How does a small helical protein grip a surface where greasy and aromatic side chains lie among charged ones? Covering nonpolar groups generally helps, but a charge stripped of water needs a partner. That was the problem posed by this site, a patch of strands, loops and a little helix on a NUDIX domain-containing protein from Streptomyces.

Target sequence: MRAPGHPLTAALLLRDTAGRVLLLHPRDRTYWQLPGGLVEANESPRAAARREAREETGLDIEPGPLHVVEWVPARTAGRRGRLAFVFTAPTLTAGQIAGIRLQPEEIDAYQLVPPSRAHVLLHPRIAARLRRGPYYREAPFPERTHS

Starting minibinder, 84 residues: HEEEFKEYLALLQDYEEKNPLSEEEQRDLSALFAFLPALEASSSPRREFVREIFRDLRDAYRAAENNEQRRQIVRAFLEVARNL

A model of the two together, with the target as the first chain:
Amino acid sequence: MRAPGHPLTAALLLRDTAGRVLLLHPRDRTYWQLPGGLVEANESPRAAARREAREETGLDIEPGPLHVVEWVPARTAGRRGRLAFVFTAPTLTAGQIAGIRLQPEEIDAYQLVPPSRAHVLLHPRIAARLRRGPYYREAPFPERTHS
Amino acid sequence: HEEEFKEYLALLQDYEEKNPLSEEEQRDLSALFAFLPALEASSSPRREFVREIFRDLRDAYRAAENNEQRRQIVRAFLEVARNL
């Protein structure tokens, strides 16, 4: 009935044959994002990553192995931490890239960018997930957060 | 289904036997050992959702290249269980 616990998020790390990363620009936001979003009731993070990529890009991608699981602590009182999942994916073909159809209500642009550029466009916490390699979960740092 | 549960348990037990654990880690792992049979015995739709997550974590553990990665995946098992 009620949904206790913390929110889950899931995303796909999609790359082209040149190793460029597919980033999406959410409408009215500063930072770019990986394809992904909140995990809904009655679905797994893997299923959510596939669903979100399809909704946002029109691509139906079977997620590959799990890349990251990360606990993201709450930054301010009254907000909840969350558990984030990032999956790998098969390399995108030119045909798949040509077939991208953005969800115009939520996403206003996409780019395929080298990893160095992705680190600039993404929020630093998200960008760290690209640099940390395949399988790890970053423990929360025991420091007082401040906004 | 029953074989998947045994696989998760065996994986975590093997990890526990081969690695020094803090008191906190031992308590967390003991809670996970209790959680898995209780979940398996339930008829909750949540059971299938948790199995899929744990299957992905198992595959990540098996694919890990070093013990640091394996430790991180076991930590992910614990965090998932604690938050579900």
């Amino acid at each position: 009935m009620r949904a206790p616990g913390h929110p889950l998020t899931a995303a796909l790390l999609l790359r082209d044959t040149a190793g460029r990363v597919l980033l999406l620009h959410p409408r009215d936001r500063t930072y770019w994002q990986l394809p992904g979003g909140l995990v809904e009731a009655n679905e797994s993070p893997r299923a959510a990553a596939r669903r979100e990529a399809r909704e946002e890009t029109g691509l139906d991608i079977e997620p590959g192995p799990l890349h990251v699981v990360e606990w993201v602590p709450a930054r301010t009182a009254g907000r909840r931490g969350r558990l984030a999942f990032v999956f790998t994916a098969p390399t995108l073909t030119a045909g798949q890239i040509a077939g991208i159809r953005l969800q115009p209500e939520e996403i206003d642009a996409y780019q395929l960018v080298p990893p160095s550029r992705a680190h600039v466009l993404l929020h630093p916490r998200i960008a760290a997930r690209l640099r940390r390699g395949p399988y790890y979960r970053e423990a929360p740092f025991p420091e007082r957060t401040h906004s | 289904h029953e074989e998947e549960f045994k696989e998760y348990l065996a994986l975590l037990q093997d990890y526990e036997e081969k690695n020094p654990l803090s008191e906190e880690e031992q308590r967390d792992l003991s809670a996970l050992f209790a959680f898995l049979p209780a979940l398996e015995a339930s008829s909750s739709p949540r059971r299938e959702f948790v199995r899929e997550i744990f299957r992905d974590l198992r595959d990540a553990y098996r694919a890990a290249e070093n013990n640091e990665q394996r430790r991180q995946i076991v930590r992910a098992f614990l965090e998932v269980a604690r938050n579900l």

The structures and binding effects here, however believable, were computed and not measured. A script chose the binder edits, and each mutant was compared with the parent sequence, meaning the best design up to that point.

D56E lowered predicted affinity. Asp56, on binder helix 3, had formed a salt bridge with target Arg46, and the mutant could not be placed reliably on the target. Glutamate keeps the charge, so its extra length may have been the difficulty.

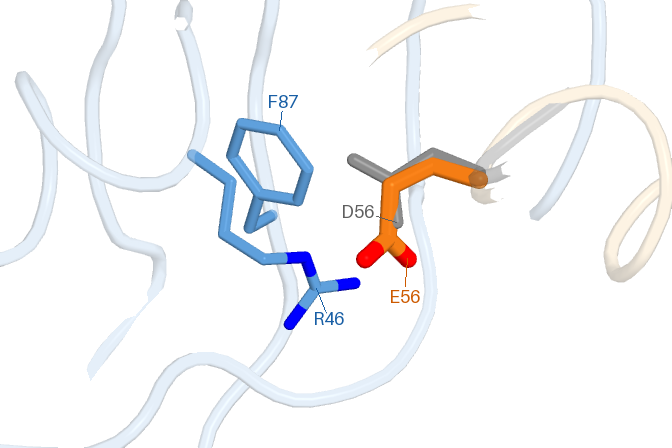
D56E overlaid on the parent's pose near target Arg46 and Phe87, with the old side chain gray, the new one orange and target residues blue. These views use one predicted model apiece and draw its polar contacts as dashes; the text follows the consensus of the predictions, so the two can differ.

F49Y+Q72I+A76E came out far behind in the prediction. Binder Phe49 had rested against target Glu43 and Ser44, while Gln72 and Ala76 on binder helix 4 had met target Tyr136 and Val69, respectively. No convincing binding arrangement remained. A carboxylate facing valine is a plausible culprit, though the edits were not separated.

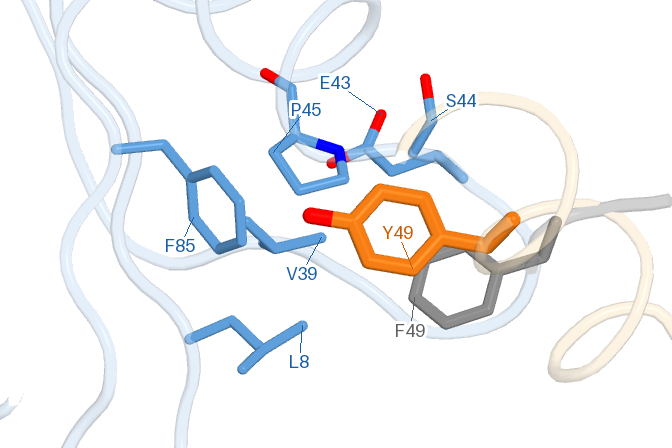
F49Y on the parent's pose, near target Glu43, Ser44 and Pro45.

For A76K, the predicted effect was negative. Binder Ala76 had set its methyl group against target Val69, and with lysine the binding mode became uncertain. A long, charged side chain probably suited this nonpolar strand surface poorly.

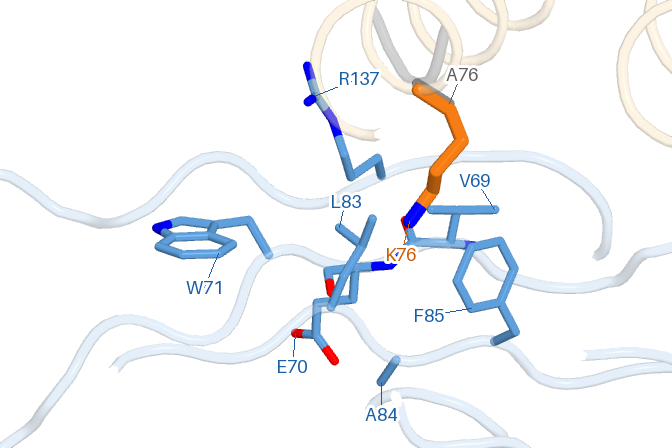
A76K on the parent's pose, near target Val69, Trp71 and Phe85.

D56F also fell behind in the prediction. Phenylalanine could not replace the binder's salt bridge to target Arg46, and no dependable complex emerged. Added nonpolar surface apparently did not make up for the missing charge.

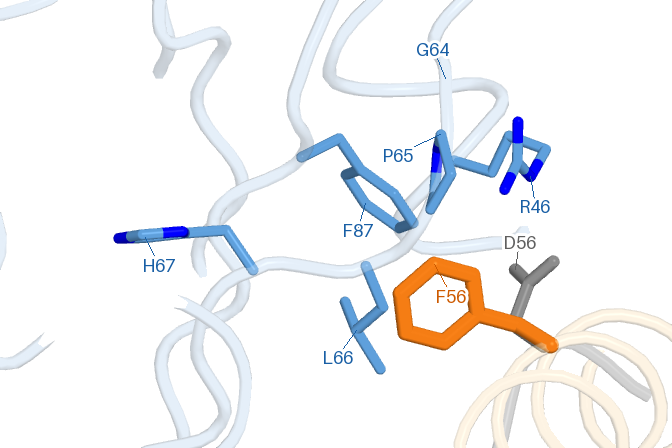
D56F on the parent's pose, near target Arg46, Leu66 and Phe87.

With N83V, predicted affinity was much higher. Asn83, near the end of binder helix 4, had touched and hydrogen-bonded to target His6. Valine gave up the bond but nestled against target His6, Trp71 and Leu83, suggesting that nonpolar contact was worth more here. Elsewhere, binder Glu65 gained a salt bridge to target Arg132. This mutant became the parent sequence.

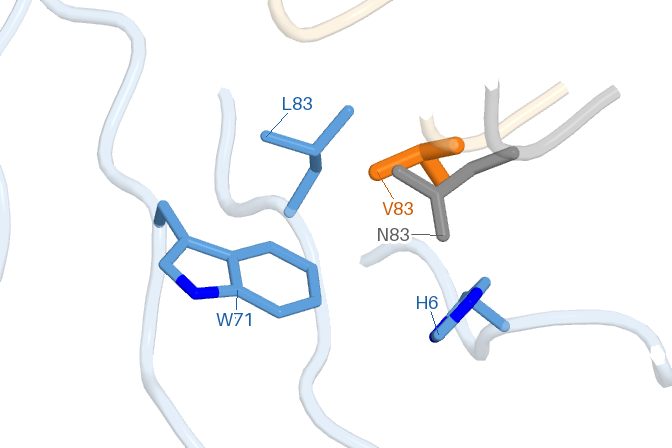
N83V beside target His6, Trp71 and Leu83.

E52N+E65M+E79Y had a negative predicted effect. On binder helix 3, Asn52 only grazed target Ser44, to which glutamate had hydrogen-bonded. In the binder's loop, Met65 lost the bridge to target Arg132, and on helix 4, Tyr79 kept target Trp71 but lost Tyr136. The binder also shifted, its Phe49 leaving target Ser44, so blame could not be apportioned.

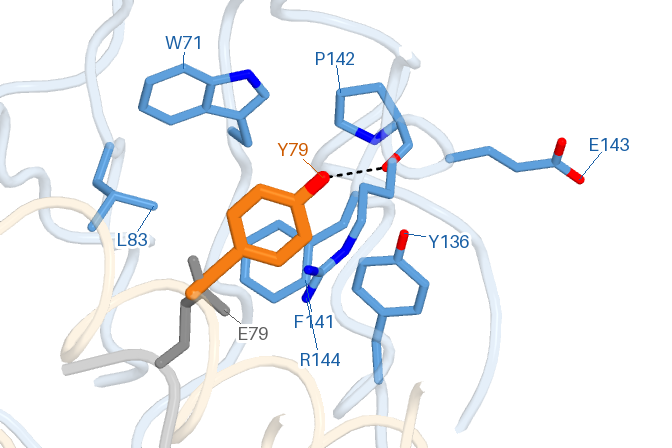
E79Y near target Trp71, Leu83 and Tyr136.

F49M came out ahead in the prediction and was carried forward. Binder Met49 touched target Leu8, Glu43 and Ser44, just as phenylalanine had. A flexible chain may have fitted more comfortably, but the contacts themselves did not explain the gain.

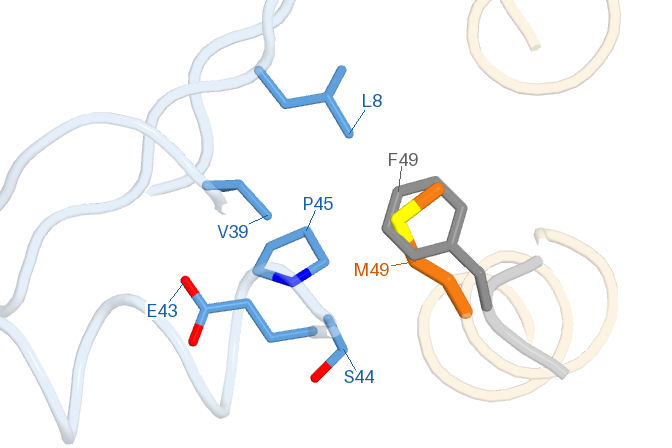
F49M beside target Leu8, Glu43 and Ser44.

I53A+E79D+L84F sharply lowered predicted affinity. Shrinking Ile53 on binder helix 3 kept target Phe85 but lost Pro45. Binder Asp79 lost target Tyr136 and scarcely reached Trp71 and Leu83, while the binder's terminal Phe84 lost leucine's contact with target Leu8. Other contacts came and went, and thinner packing probably contributed.

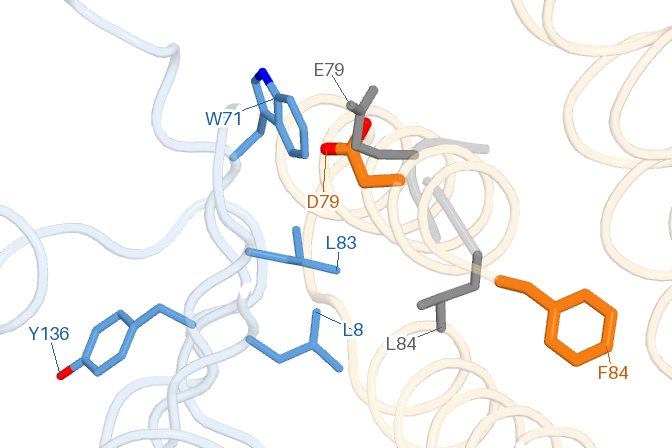
E79D and L84F with target Leu8, Trp71, Leu83 and Tyr136.

For D56S+Q69L+A76F, the predicted effect was strongly negative. Binder Asp56 had engaged target Arg46 and Leu66, binder Gln69 had brushed target Gly133 and Pro134, and binder Ala76 had sat against target Val69 and Tyr136. The mutant had no trustworthy placement, perhaps through lost charge at 56, crowding at 76, or both.

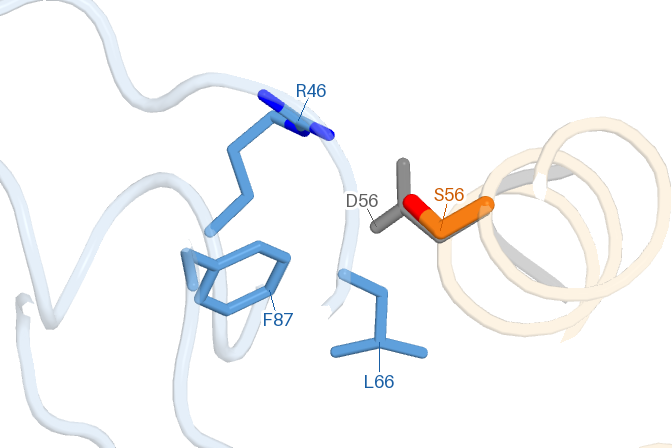
D56S on the parent's pose, near target Arg46, Leu66 and Phe87.

P45A+E79M+V80T raised predicted affinity. On binder helix 3, Ala45 reached target Asn42, where proline had made no lasting contact. Binder Met79 kept target Trp71 and Tyr136 but released Leu83, against which binder Thr80 now sat more firmly than valine had. Binder Glu52 and Asp56 gained packing with target Arg46 and Phe87, respectively, while binder Asp56 and Leu84 left target Leu66 and Leu8. Methionine may suit aromatic neighbors better than glutamate, but the credit belonged to the whole set, which entered the parent sequence.

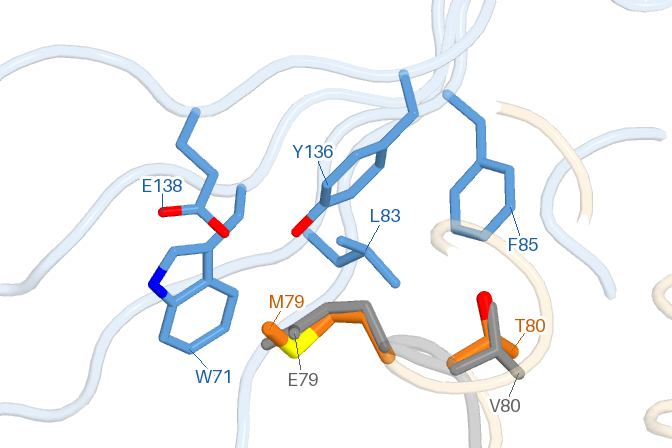
E79M and V80T near target Trp71, Leu83, Phe85 and Tyr136.

D56E+E65R+R75Q came out behind in the prediction. Binder Glu56 preserved the contacts with target Arg46 and Phe87, salt bridge included. However, binder Arg65 put a positive charge near target Arg132, and Gln75 on binder helix 4 kept target Tyr136 but lost a bridge to Glu138. Those disrupted charge pairs offered a likely explanation.

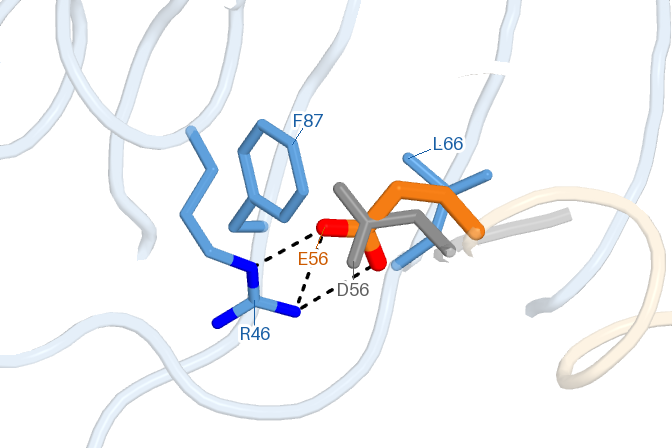
D56E beside target Arg46, Leu66 and Phe87.

P37A left predicted affinity essentially unchanged. Neither proline nor alanine at this spot on binder helix 2 touched the target consistently, and the edit was not kept.

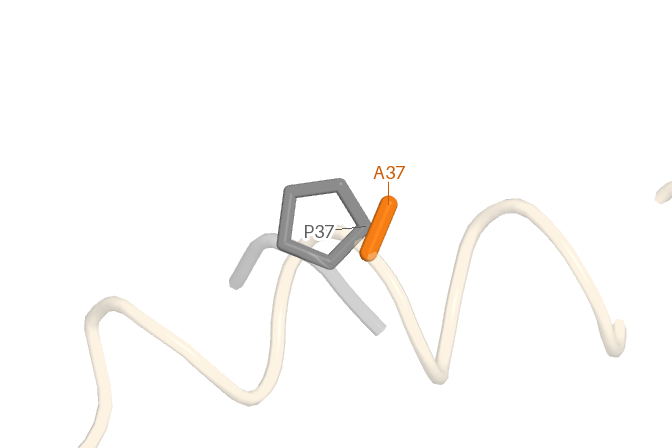
P37A, with no target residue near enough to draw.

Q72F gave lower predicted affinity. Binder Gln72 had by now been lying against target Pro134, whereas phenylalanine met target Tyr136 instead. Pairing aromatic rings can help, and the contacts did not reveal why this trade was unfavorable.

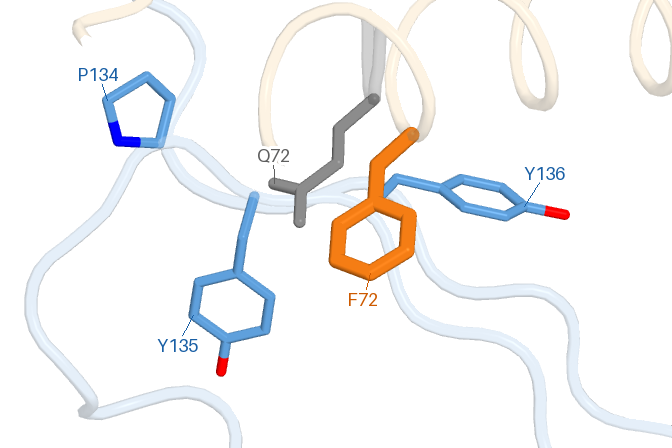
Q72F beside target Pro134, Tyr135 and Tyr136.

With M49R, the predicted effect was negative. Arginine retained target Asn42 and Glu43 and added a hydrogen bond to the latter's backbone, but lost Ser44. Binder Glu52 also parted from target Arg46. The new bond may not have repaid the lost packing and the cost of partly burying a charge.

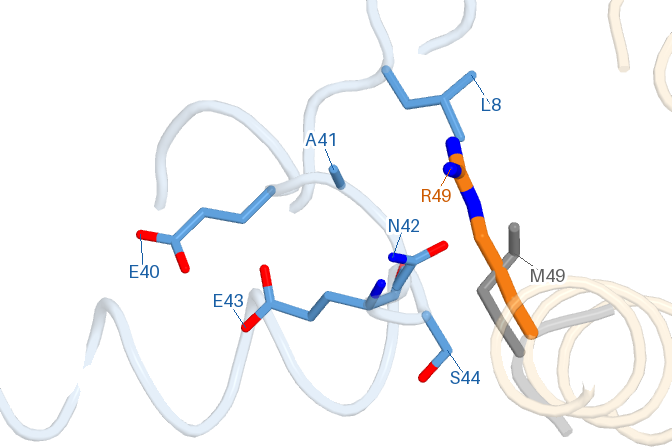
M49R near target Asn42, Glu43 and Ser44.

I73R landed far behind in the prediction. Ile73 on binder helix 4 had leaned on target Tyr135, and with arginine no well-defined complex was found. A compact hydrophobic group seemed important against this ring.

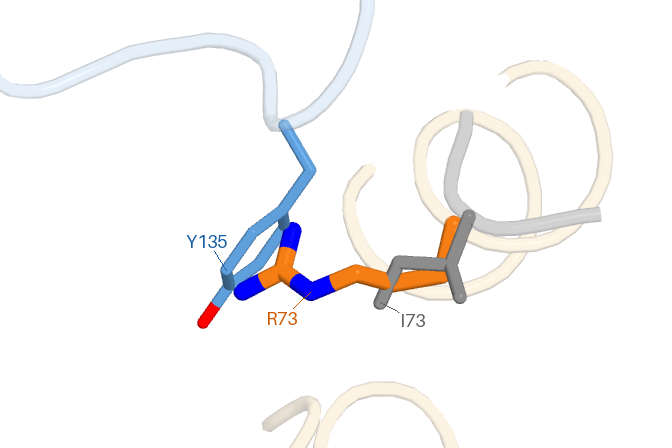
I73R on the parent's pose, beside target Tyr135.

R75Y lowered predicted affinity. Like binder Arg75, tyrosine lay against target Tyr136, but it could not form the salt bridge to target Glu138, which pointed to a role for the positive charge.

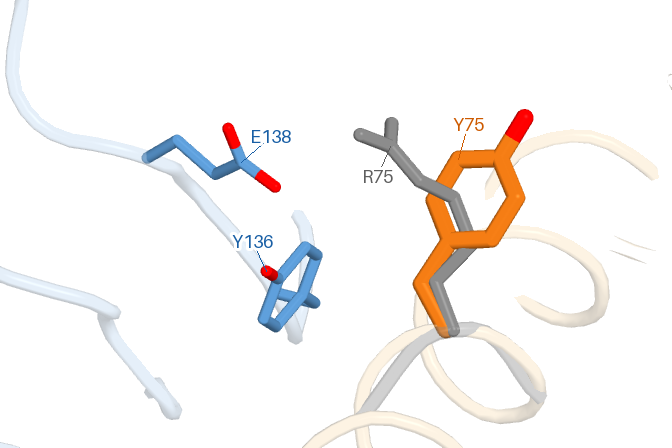
R75Y beside target Tyr136 and Glu138.

For A45L+R46E+I73E, predicted affinity was much lower. Binder Ala45 had contacted target Asn42, which binder Arg46 only skimmed, and binder Ile73 had met target Tyr135. The mutant's position on the target was unresolved. Charge at 73 echoed I73R, although the other edits may have contributed.

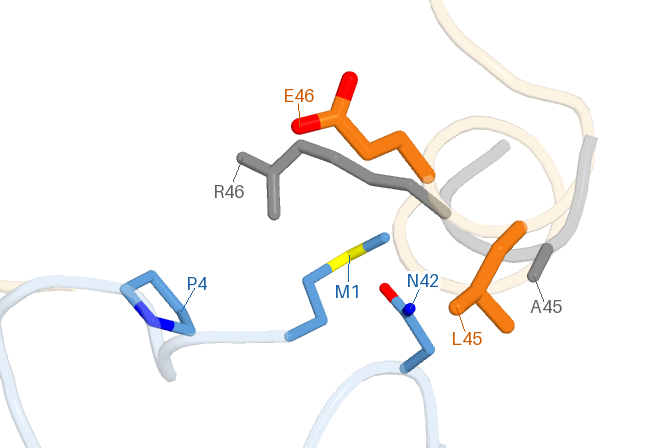
A45L and R46E on the parent's pose, near target Met1, Pro4 and Asn42.

R75I had a negative predicted effect. Isoleucine maintained contact with target Tyr136 and forfeited the bridge to target Glu138. Aromatic and aliphatic replacements had now behaved alike, strengthening the inference that packing alone could not substitute for the charge.

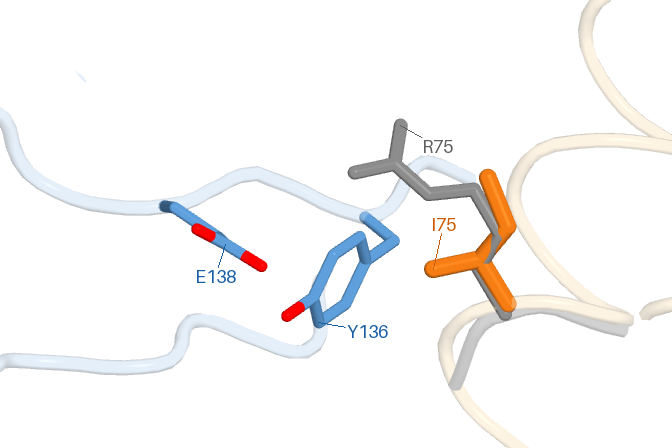
R75I beside target Tyr136 and Glu138.

D56Y came out far behind in the prediction. Tyrosine exchanged target Arg46 and Phe87 for Leu66, His67, Val69, Arg132 and Pro134, hydrogen-bonding to the His67 backbone. The binder shifted: its Glu52 took over the bridge to target Arg46, while its Ala45 and Met49 left target Asn42. The new contacts apparently could not compensate for disturbing the earlier arrangement.

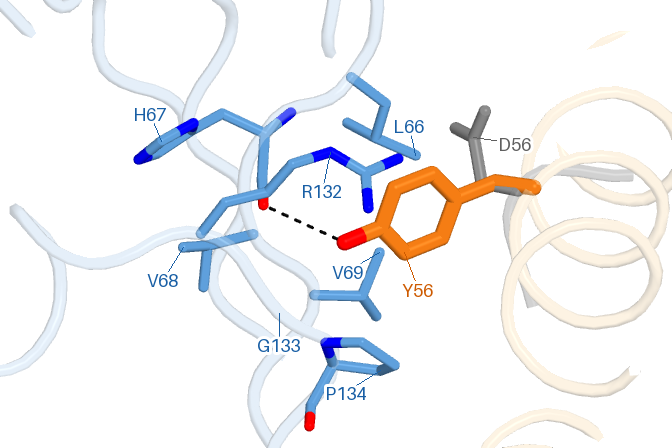
D56Y with the parent overlaid on the new pose, near target Leu66, His67, Val69, Arg132 and Pro134.

The best design overall carried P45A+F49M+E79M+V80T+N83V. It came out far ahead of the start in the prediction, with a confidently modelled interface.

Final sequence: HEEEFKEYLALLQDYEEKNPLSEEEQRDLSALFAFLPALEASSSARREMVREIFRDLRDAYRAAENNEQRRQIVRAFLMTARVL

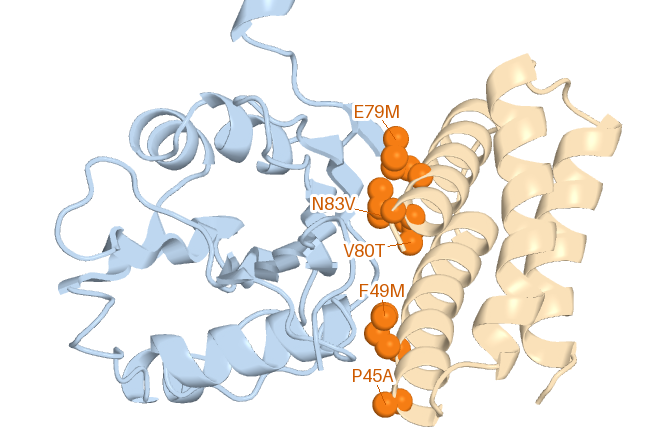
The final complex, with the target pale blue, the binder pale orange and side chains that differ from the start as orange spheres.

For this target, the predictions favored an interface carried by binder helices 3 and 4, combining modest nonpolar side chains with matched charges. The clearest gain came from binder Val83 against target His6, Trp71 and Leu83. Methionine was preferred to phenylalanine or arginine at binder position 49, while binder Ala45, Met79 and Thr80 were supported only as a group. Binder Ile73 against target Tyr135 and a small binder Ala76 against target Val69 looked worth preserving, as, less certainly, did binder Ile53 against target Pro45 and Phe85.

The favored charge pairs were binder Asp56 with target Arg46, binder Arg75 with target Glu138 and, on evidence from combined edits, binder Glu65 with target Arg132. The predictions argued against replacing binder Asp56, even with glutamate, against neutralizing position 75, against phenylalanine at 72, and against long, charged side chains at 49, 73 and 76.